Client: How does a small binder hold a helical surface where valines and a phenylalanine lie among lysines and an arginine? Nonpolar groups favor burial, while charges need water or a partner. The target is a hemerythrin HHE cation binding domain protein from Peptoniphilaceae.

Its sequence is: MYGIKVLEEEHDNILRFTTFIHGAIGEVLEGNRDIIKEVPAMIDFVRNYADAHHHGKEELILFNYMLEDLGPVAEKVVRQGMLVEHDQARHIISSLEENYVAYEQDPSTAKLVDVVGLLYNYAFLLEAHASRENTVVYPFAEKNLSAERLEAVNKETEDFEEEHRERREYYLRELERLEKTLKHGKNH

The starting minibinder, 63 residues long, is: MEEELRRRLEELQREAEEEGDLSIDDMLAVAEYYIDHGDFEAALEWLDMAEAWIREARAARAR

Predicted structure:
Amino acid sequence: MYGIKVLEEEHDNILRFTTFIHGAIGEVLEGNRDIIKEVPAMIDFVRNYADAHHHGKEELILFNYMLEDLGPVAEKVVRQGMLVEHDQARHIISSLEENYVAYEQDPSTAKLVDVVGLLYNYAFLLEAHASRENTVVYPFAEKNLSAERLEAVNKETEDFEEEHRERREYYLRELERLEKTLKHGKNH
Amino acid sequence: MEEELRRRLEELQREAEEEGDLSIDDMLAVAEYYIDHGDFEAALEWLDMAEAWIREARAARAR
Repeated sequence: MYGIKVLEEEHDNILRFTTFIHGAIGEVLEGNRDIIKEVPAMIDFVRNYADAHHHGKEELILFNYMLEDLGPVAEKVVRQGMLVEHDQARHIISSLEENYVAYEQDPSTAKLVDVVGLLYNYAFLLEAHASRENTVVYPFAEKNLSAERLEAVNKETEDFEEEHRERREYYLRELERLEKTLKHGKNH
Repeated sequence: MEEELRRRLEELQREAEEEGDLSIDDMLAVAEYYIDHGDFEAALEWLDMAEAWIREARAARAR
């Protein structure tokens, strides 16, 4: 269905981003620290695309209906699972921002380890998170929400995508730009 | 049928504890939902998927 297909496509873009993160870490480990200058842009992408656009849409639309209608299984999978991980991702990004600022003010190997480690932690969390949503959460929701609820998800998703079209388009161009900063350019 | 499926569910839940994989745990929660609602065909599908994931995780460790 449309609403879930949009979310799955956004996962593809998020996984492009986490693939970029792995490439960036690889460059740092090989001695090229120039990519660390892009950490503010990485944070900006996460906060506006992965979080506000993608996770915000889930929380506002699909997950809201699942929590209303699907009982204890939605409490476990969504409230205690997915929403907790959304908050964990936000905490990782806040920590990354603080450590990036500290690194830029007074660089050291220990601070660089913290920046790289937080980048990896984010990528690892999001890769597992997206896989679980695609494999379990979305299929379960699509099968078990009523036709009326699924139509509401589709309509509200359509409105959300139109309302935030410029944000979506901007951050997808930013993702492409970030990918091109890697020395190989096609390292996915 | 229900009693058989619940016994299999409990067995897979014990095996899943060794894996620490939230995907497996959620698959089993979904299977339990279908058992509770009398959709035993769907329950079987989710139990089969959870078992396959457990087996793959074990195979990866053995390598």

Consultant: Every structure and every effect on binding here is a computed prediction, not a measurement. The binder mainly uses its second helix, running from Leu22 and Ser23 against target Arg132 to Tyr33 and Tyr34 against target Phe140. Its third helix adds Trp46 and Trp53. Each variant is built on the best design so far, which I call the reference.

Client: If binder aspartate 26 goes to glutamate and tyrosine 33 to histidine, does the variant lose grip?

Consultant: Yes, its predicted grip loosens, and the reference stays. Asp26 forms salt bridges with target Lys76 and Arg132 and touches Val77 and Val136. The longer glutamate keeps only Arg132 and Val77. His33 meets target Val73 and Phe140 as the tyrosine does. Elsewhere, binder Tyr34 leaves Phe140, and binder Asp39 pairs with target Lys143. This variant cannot separate the two replacements.

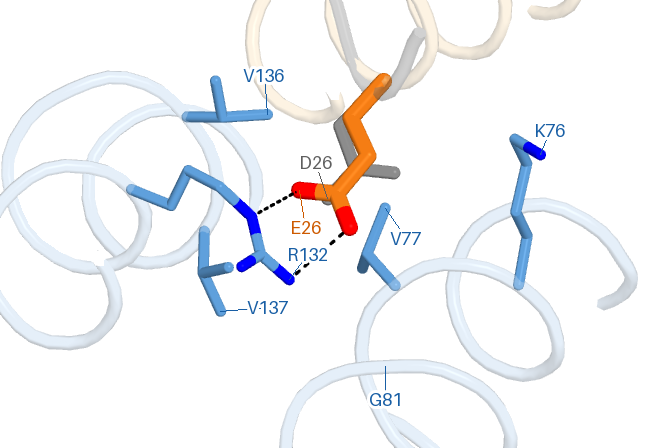
Aspartate 26 to glutamate near target Lys76, Val77, Arg132 and Val136, with the old side chain gray, the new one orange and target residues blue. Dashes in these pictures mark polar contacts in a single prediction; the discussion ignores those that don't recur across predictions.

Client: Do alanine 29 to glutamate and methionine 49 to aspartate compromise recognition?

Consultant: Yes, predicted recognition is severely compromised. In the reference, Ala29 rests against target Lys76 and Met49 grazes target Thr135. The variant cannot be placed reliably, so its contacts are unknown. Adding carboxylates to an already acidic binder may disturb its helices or their docking.

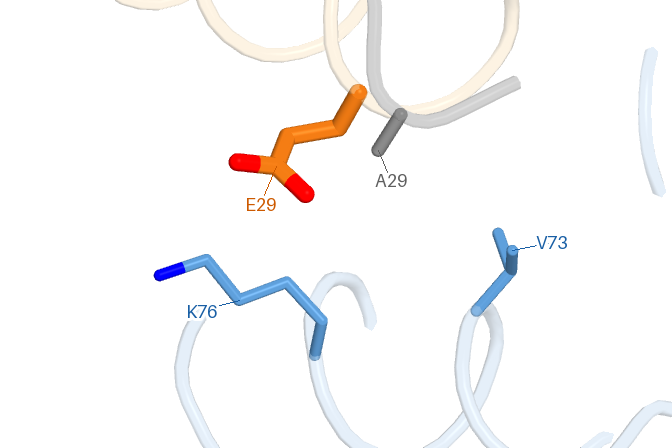
Alanine 29 to glutamate, beside target Val73 and Lys76.

Client: How does leucine 22 to methionine affect recognition?

Consultant: Predicted recognition looks essentially the same, so leucine stays. Both side chains lie against target Arg132, which suggests that either can cover the nonpolar stretch of that arginine.

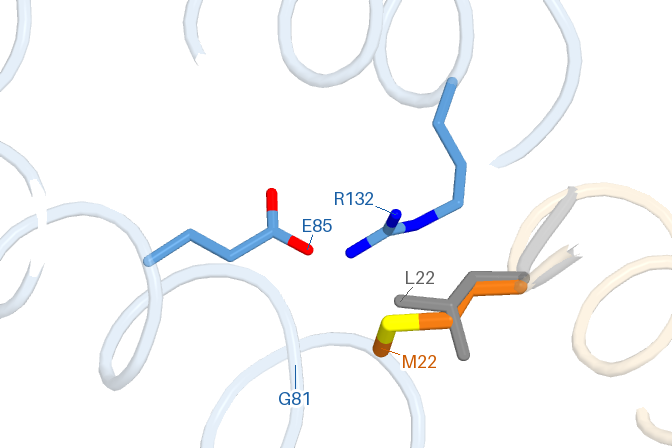
Leucine 22 to methionine, with target Gly81, Glu85 and Arg132.

Client: Consider aspartate 25 to glutamine with tyrosine 34 to tryptophan. Does that raise, lower or preserve binding?

Consultant: It lowers predicted binding sharply, leaving no dependable bound arrangement. Asp25 only brushes target Lys76, whereas Tyr34 contacts target Phe140 and Lys143 and hydrogen bonds to Asn144. Tryptophan is bulkier and lacks the hydroxyl, so it may fit poorly, though the glutamine could also contribute.

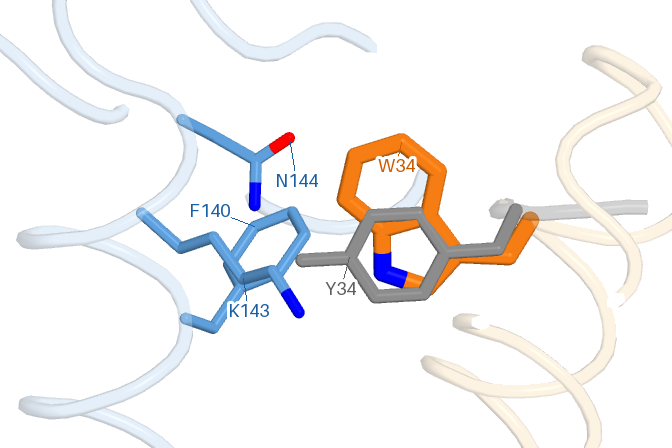
Tyrosine 34 to tryptophan, with target Phe140, Lys143 and Asn144.

Client: Would serine 23 to glutamate with aspartate 39 to tyrosine loosen the grip?

Consultant: Yes, the modelled grip loosens greatly, and the binder's position becomes uncertain. In the reference, little Ser23 sits against target Arg132, and Asp39, in a loop, just reaches target Lys143. Glutamate might look like a partner for the arginine, but it may lack room. Losing the loop's charge is another possible cause.

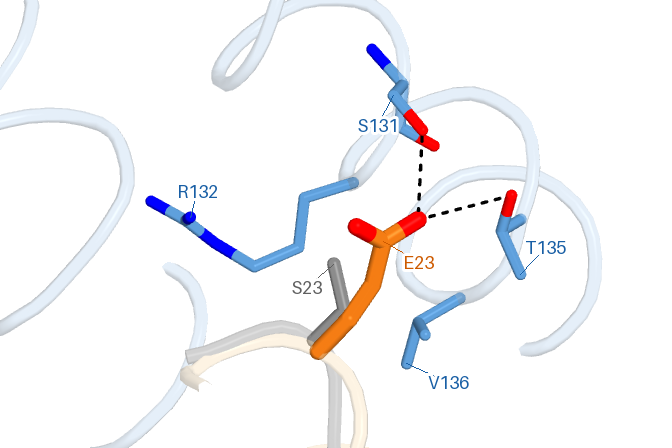
Serine 23 to glutamate, with target Ser131, Arg132, Thr135 and Val136.

Client: Do serine 23 to threonine and tryptophan 46 to phenylalanine compromise recognition?

Consultant: No, predicted recognition improves, and this variant becomes the reference. Thr23 keeps serine's contact with target Arg132. Phe46 keeps target Val136 but gives up tryptophan's contact with Pro139. Binder Val30 now reaches Val136, binder Asp39 forms a salt bridge with target Lys143, and binder Trp53 leaves target Thr135. The smaller ring may let the helices settle differently, but neither replacement can take sole credit.

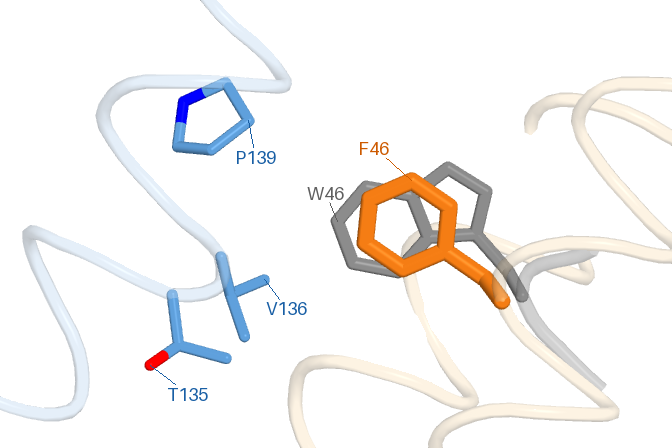
Tryptophan 46 to phenylalanine, with target Thr135, Val136 and Pro139.

Client: What happens to recognition with methionine 27 to glycine and tyrosine 33 to asparagine?

Consultant: It is predicted to suffer badly, and no trustworthy complex emerges. In the reference, Met27 covers target Val136, and Tyr33 covers target Val73 and Phe140. Both replacements remove nonpolar surface that probably suits this patch, and glycine also tends to destabilize helices.

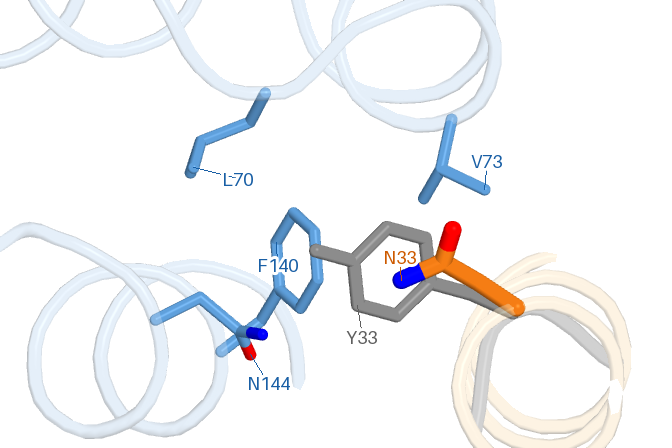
Tyrosine 33 to asparagine, with target Leu70, Val73, Phe140 and Asn144.

Client: Consider leucine 22 to tyrosine with tyrosine 33 to valine. Does binding rise, fall or hold?

Consultant: Computed binding falls steeply, with no reliable placement to inspect. A rigid ring may be awkward where Leu22 meets target Arg132, and valine may be too short to span target Val73 and Phe140 as Tyr33 does. Either or both could be responsible.

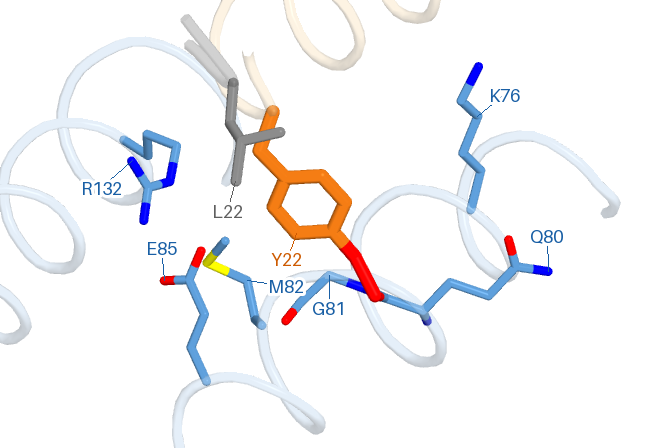
Leucine 22 to tyrosine, with target Gly81, Met82, Glu85 and Arg132.

Client: With aspartate 26 to glutamate alone, would the binder lose grip?

Consultant: Yes, its predicted grip loosens. Glu26 retains target Val77 and the salt bridge to Arg132, but loses aspartate's contacts with Lys76 and Val136. Binder Val30 also comes off Val136. The charge is unchanged, so I infer that a carboxylate on a longer arm sits less comfortably in this partly nonpolar spot.

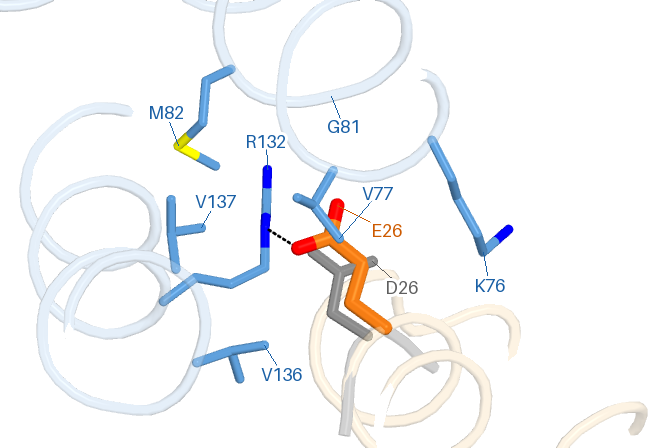
Aspartate 26 to glutamate, with target Lys76, Val77, Arg132 and Val136.

Client: Is recognition compromised by threonine 23 to isoleucine with methionine 27 to phenylalanine?

Consultant: Yes, heavily, according to the prediction. Ile23 keeps target Arg132 and adds Thr135 and Val136, while Phe27 keeps Val136 and adds Thr135. Meanwhile, binder Val30 and Phe46 lose Val136, and binder Asp26 loses its packing against Arg132. The larger side chains may crowd out their neighbors, so local gains can come with a poorer overall fit.

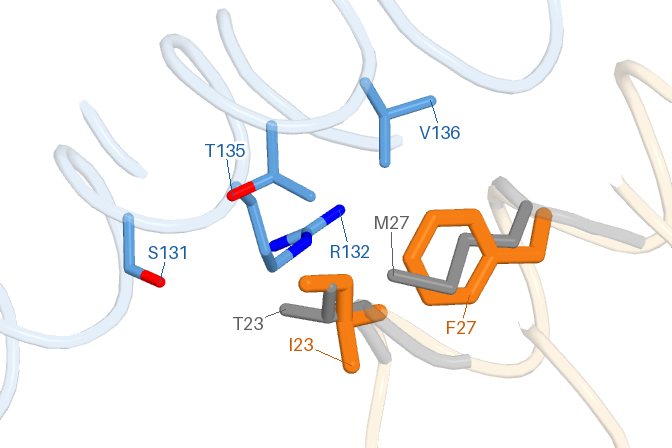
Threonine 23 to isoleucine and methionine 27 to phenylalanine, with target Arg132, Thr135 and Val136.

Client: How does recognition respond to aspartate 26 to glutamate together with aspartate 36 to glutamate?

Consultant: Predicted recognition suffers greatly. Glu26 again keeps target Val77 and Arg132 while losing Lys76 and Val136, and binder Val30 again leaves Val136. Neither residue at binder position 36 touches the target consistently, so the contacts do not explain why this fares worse than Glu26 alone.

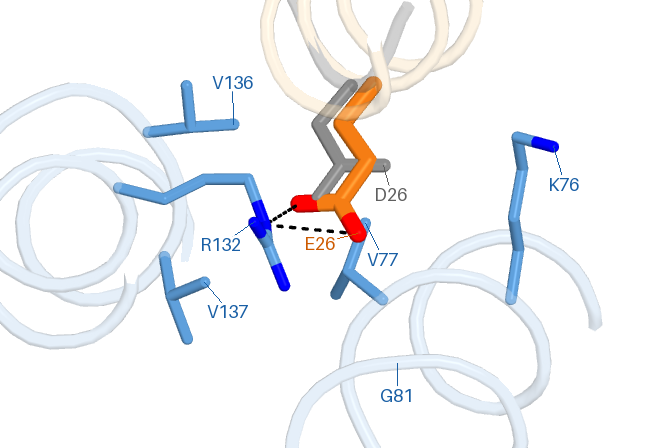
Aspartate 26 to glutamate, near target Lys76, Val77, Gly81 and Arg132.

Client: Consider tyrosine 33 to arginine with phenylalanine 46 to leucine. Is binding raised, lowered or preserved?

Consultant: Expected binding is much lower, and the docking is uncertain. The variant removes the rings that meet target Val73 and Phe140 from position 33 and target Val136 from position 46. Arginine's charge plausibly suits that nonpolar surface poorly, and leucine may fill less space, but their shares are unknown.

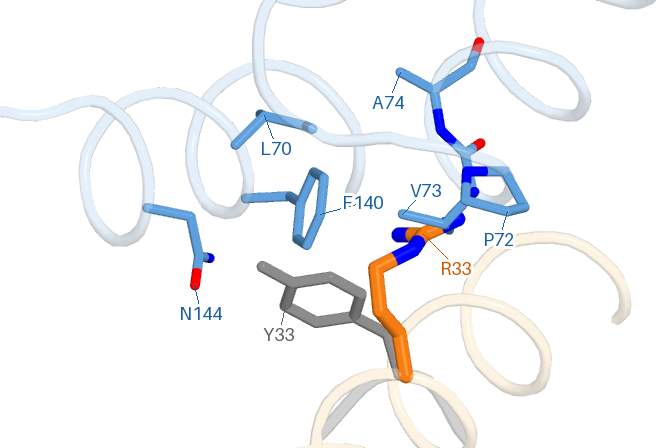
Tyrosine 33 to arginine, with the variant laid onto the reference's pose, near target Leu70, Val73, Phe140 and Asn144.

Client: Would aspartate 26 to leucine cost the binder its grip?

Consultant: No, the predicted grip tightens, and Leu26 joins Thr23 and Phe46 in the reference. Leucine lies against target Val77 and gives up the salt bridges to Lys76 and Arg132. Both it and binder Val30 are off target Val136. Binder Thr23 gains a hydrogen bond to Arg132, and binder Leu22 reaches target Glu85.

Taking a carboxylate out of water here may cost more than its salt bridges repay. That would also suggest that glutamate's trouble is where it puts its charge, since leucine does without Lys76 too.

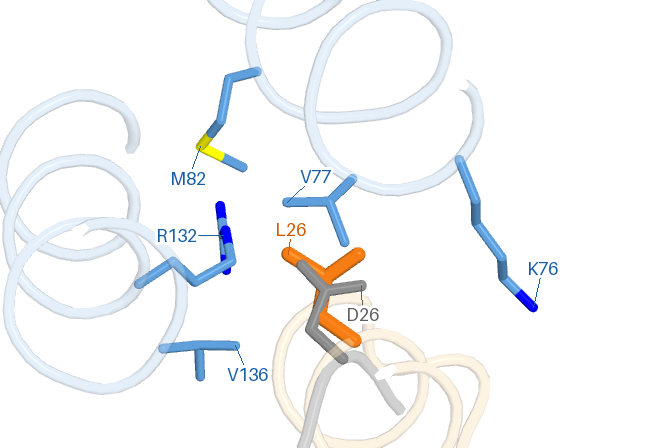
Aspartate 26 to leucine, with target Lys76, Val77, Met82, Arg132 and Val136.

Client: Do alanine 29 to isoleucine and tyrosine 34 to glutamine compromise recognition?

Consultant: No, modelled recognition improves, and both enter the reference. Ile29 meets target Lys76 as alanine does, perhaps covering more of its hydrocarbon stem. Gln34 sheds tyrosine's packing against target Phe140, Lys143 and Asn144 but keeps the hydrogen bond to Asn144, so the ring appears dispensable here.

Binder Val30 regains target Val136, binder Phe46 reaches target Pro139, and binder Glu45 takes over from Asp39 as the partner of Lys143. Binder Leu22 leaves target Glu85. The gain belongs to the pair of replacements.

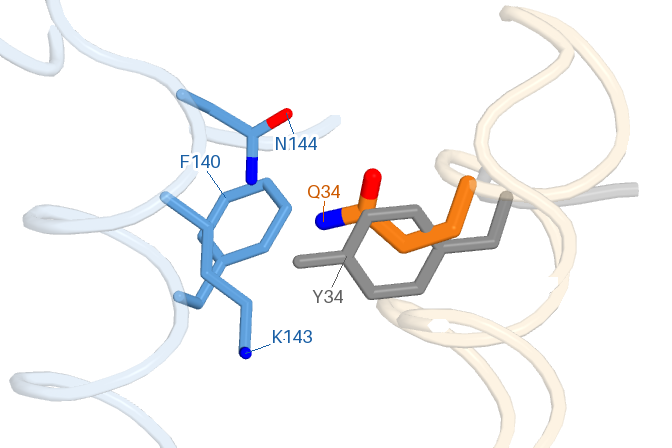
Tyrosine 34 to glutamine, with target Phe140, Lys143 and Asn144.

Client: On this reference, what does leucine 22 to methionine do to recognition?

Consultant: Predicted recognition is about the same, so leucine remains. Methionine keeps target Arg132 and adds Gly81 and Glu85, but the wider contact brings no evident benefit.

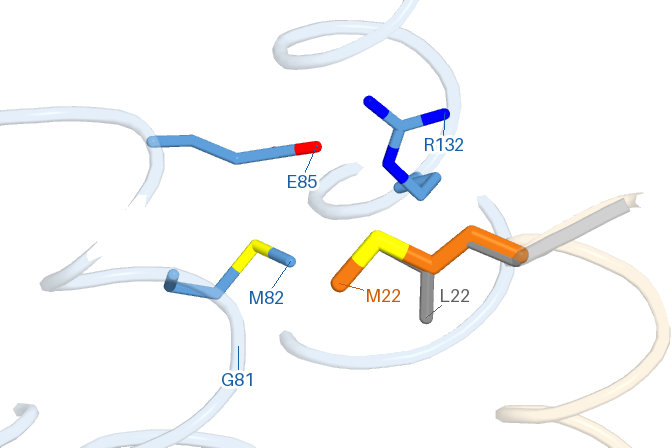
Leucine 22 to methionine, with target Gly81, Met82, Glu85 and Arg132.

Client: Which design is best overall?

Consultant: The one carrying Thr23, Leu26, Ile29, Gln34 and Phe46. Its predicted binding is far better than the starting design's, and its interface is modelled with confidence.

Its sequence is: MEEELRRRLEELQREAEEEGDLTIDLMLIVAEYQIDHGDFEAALEFLDMAEAWIREARAARAR

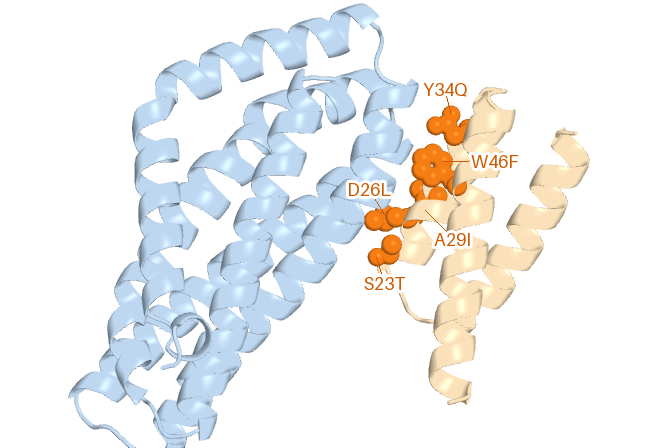
The whole final complex, with the target pale blue, the binder pale orange and side chains that differ from the start as orange spheres.

Client: What does this target want from a binder?

Consultant: The predictions favor a nonpolar center, with binder Leu26 on target Val77 and Arg132, binder Ile29 along target Lys76, and binder Met27, Val30 and Phe46 sharing target Val136. Phe46 also spans target Pro139, Phe140 and Lys143, while binder Tyr33 lays its ring against target Val73 and Phe140. Toward the edges, they favor leucine or methionine at binder position 22, a compact threonine at 23, a hydrogen bond from 34 to target Asn144, and an acid such as Glu45 near Lys143.

They disfavor glutamate at 26, and the preference for leucine there is the clearest lesson, because single replacements isolate it. Paired replacements suggest, less firmly, avoiding extra bulk at 23 and 27, glycine at 27, tryptophan at 34 and the loss of Tyr33. A nearby lysine or arginine is not reason enough to add an acid, since the predictions favor nonpolar contact where those charges border the valines.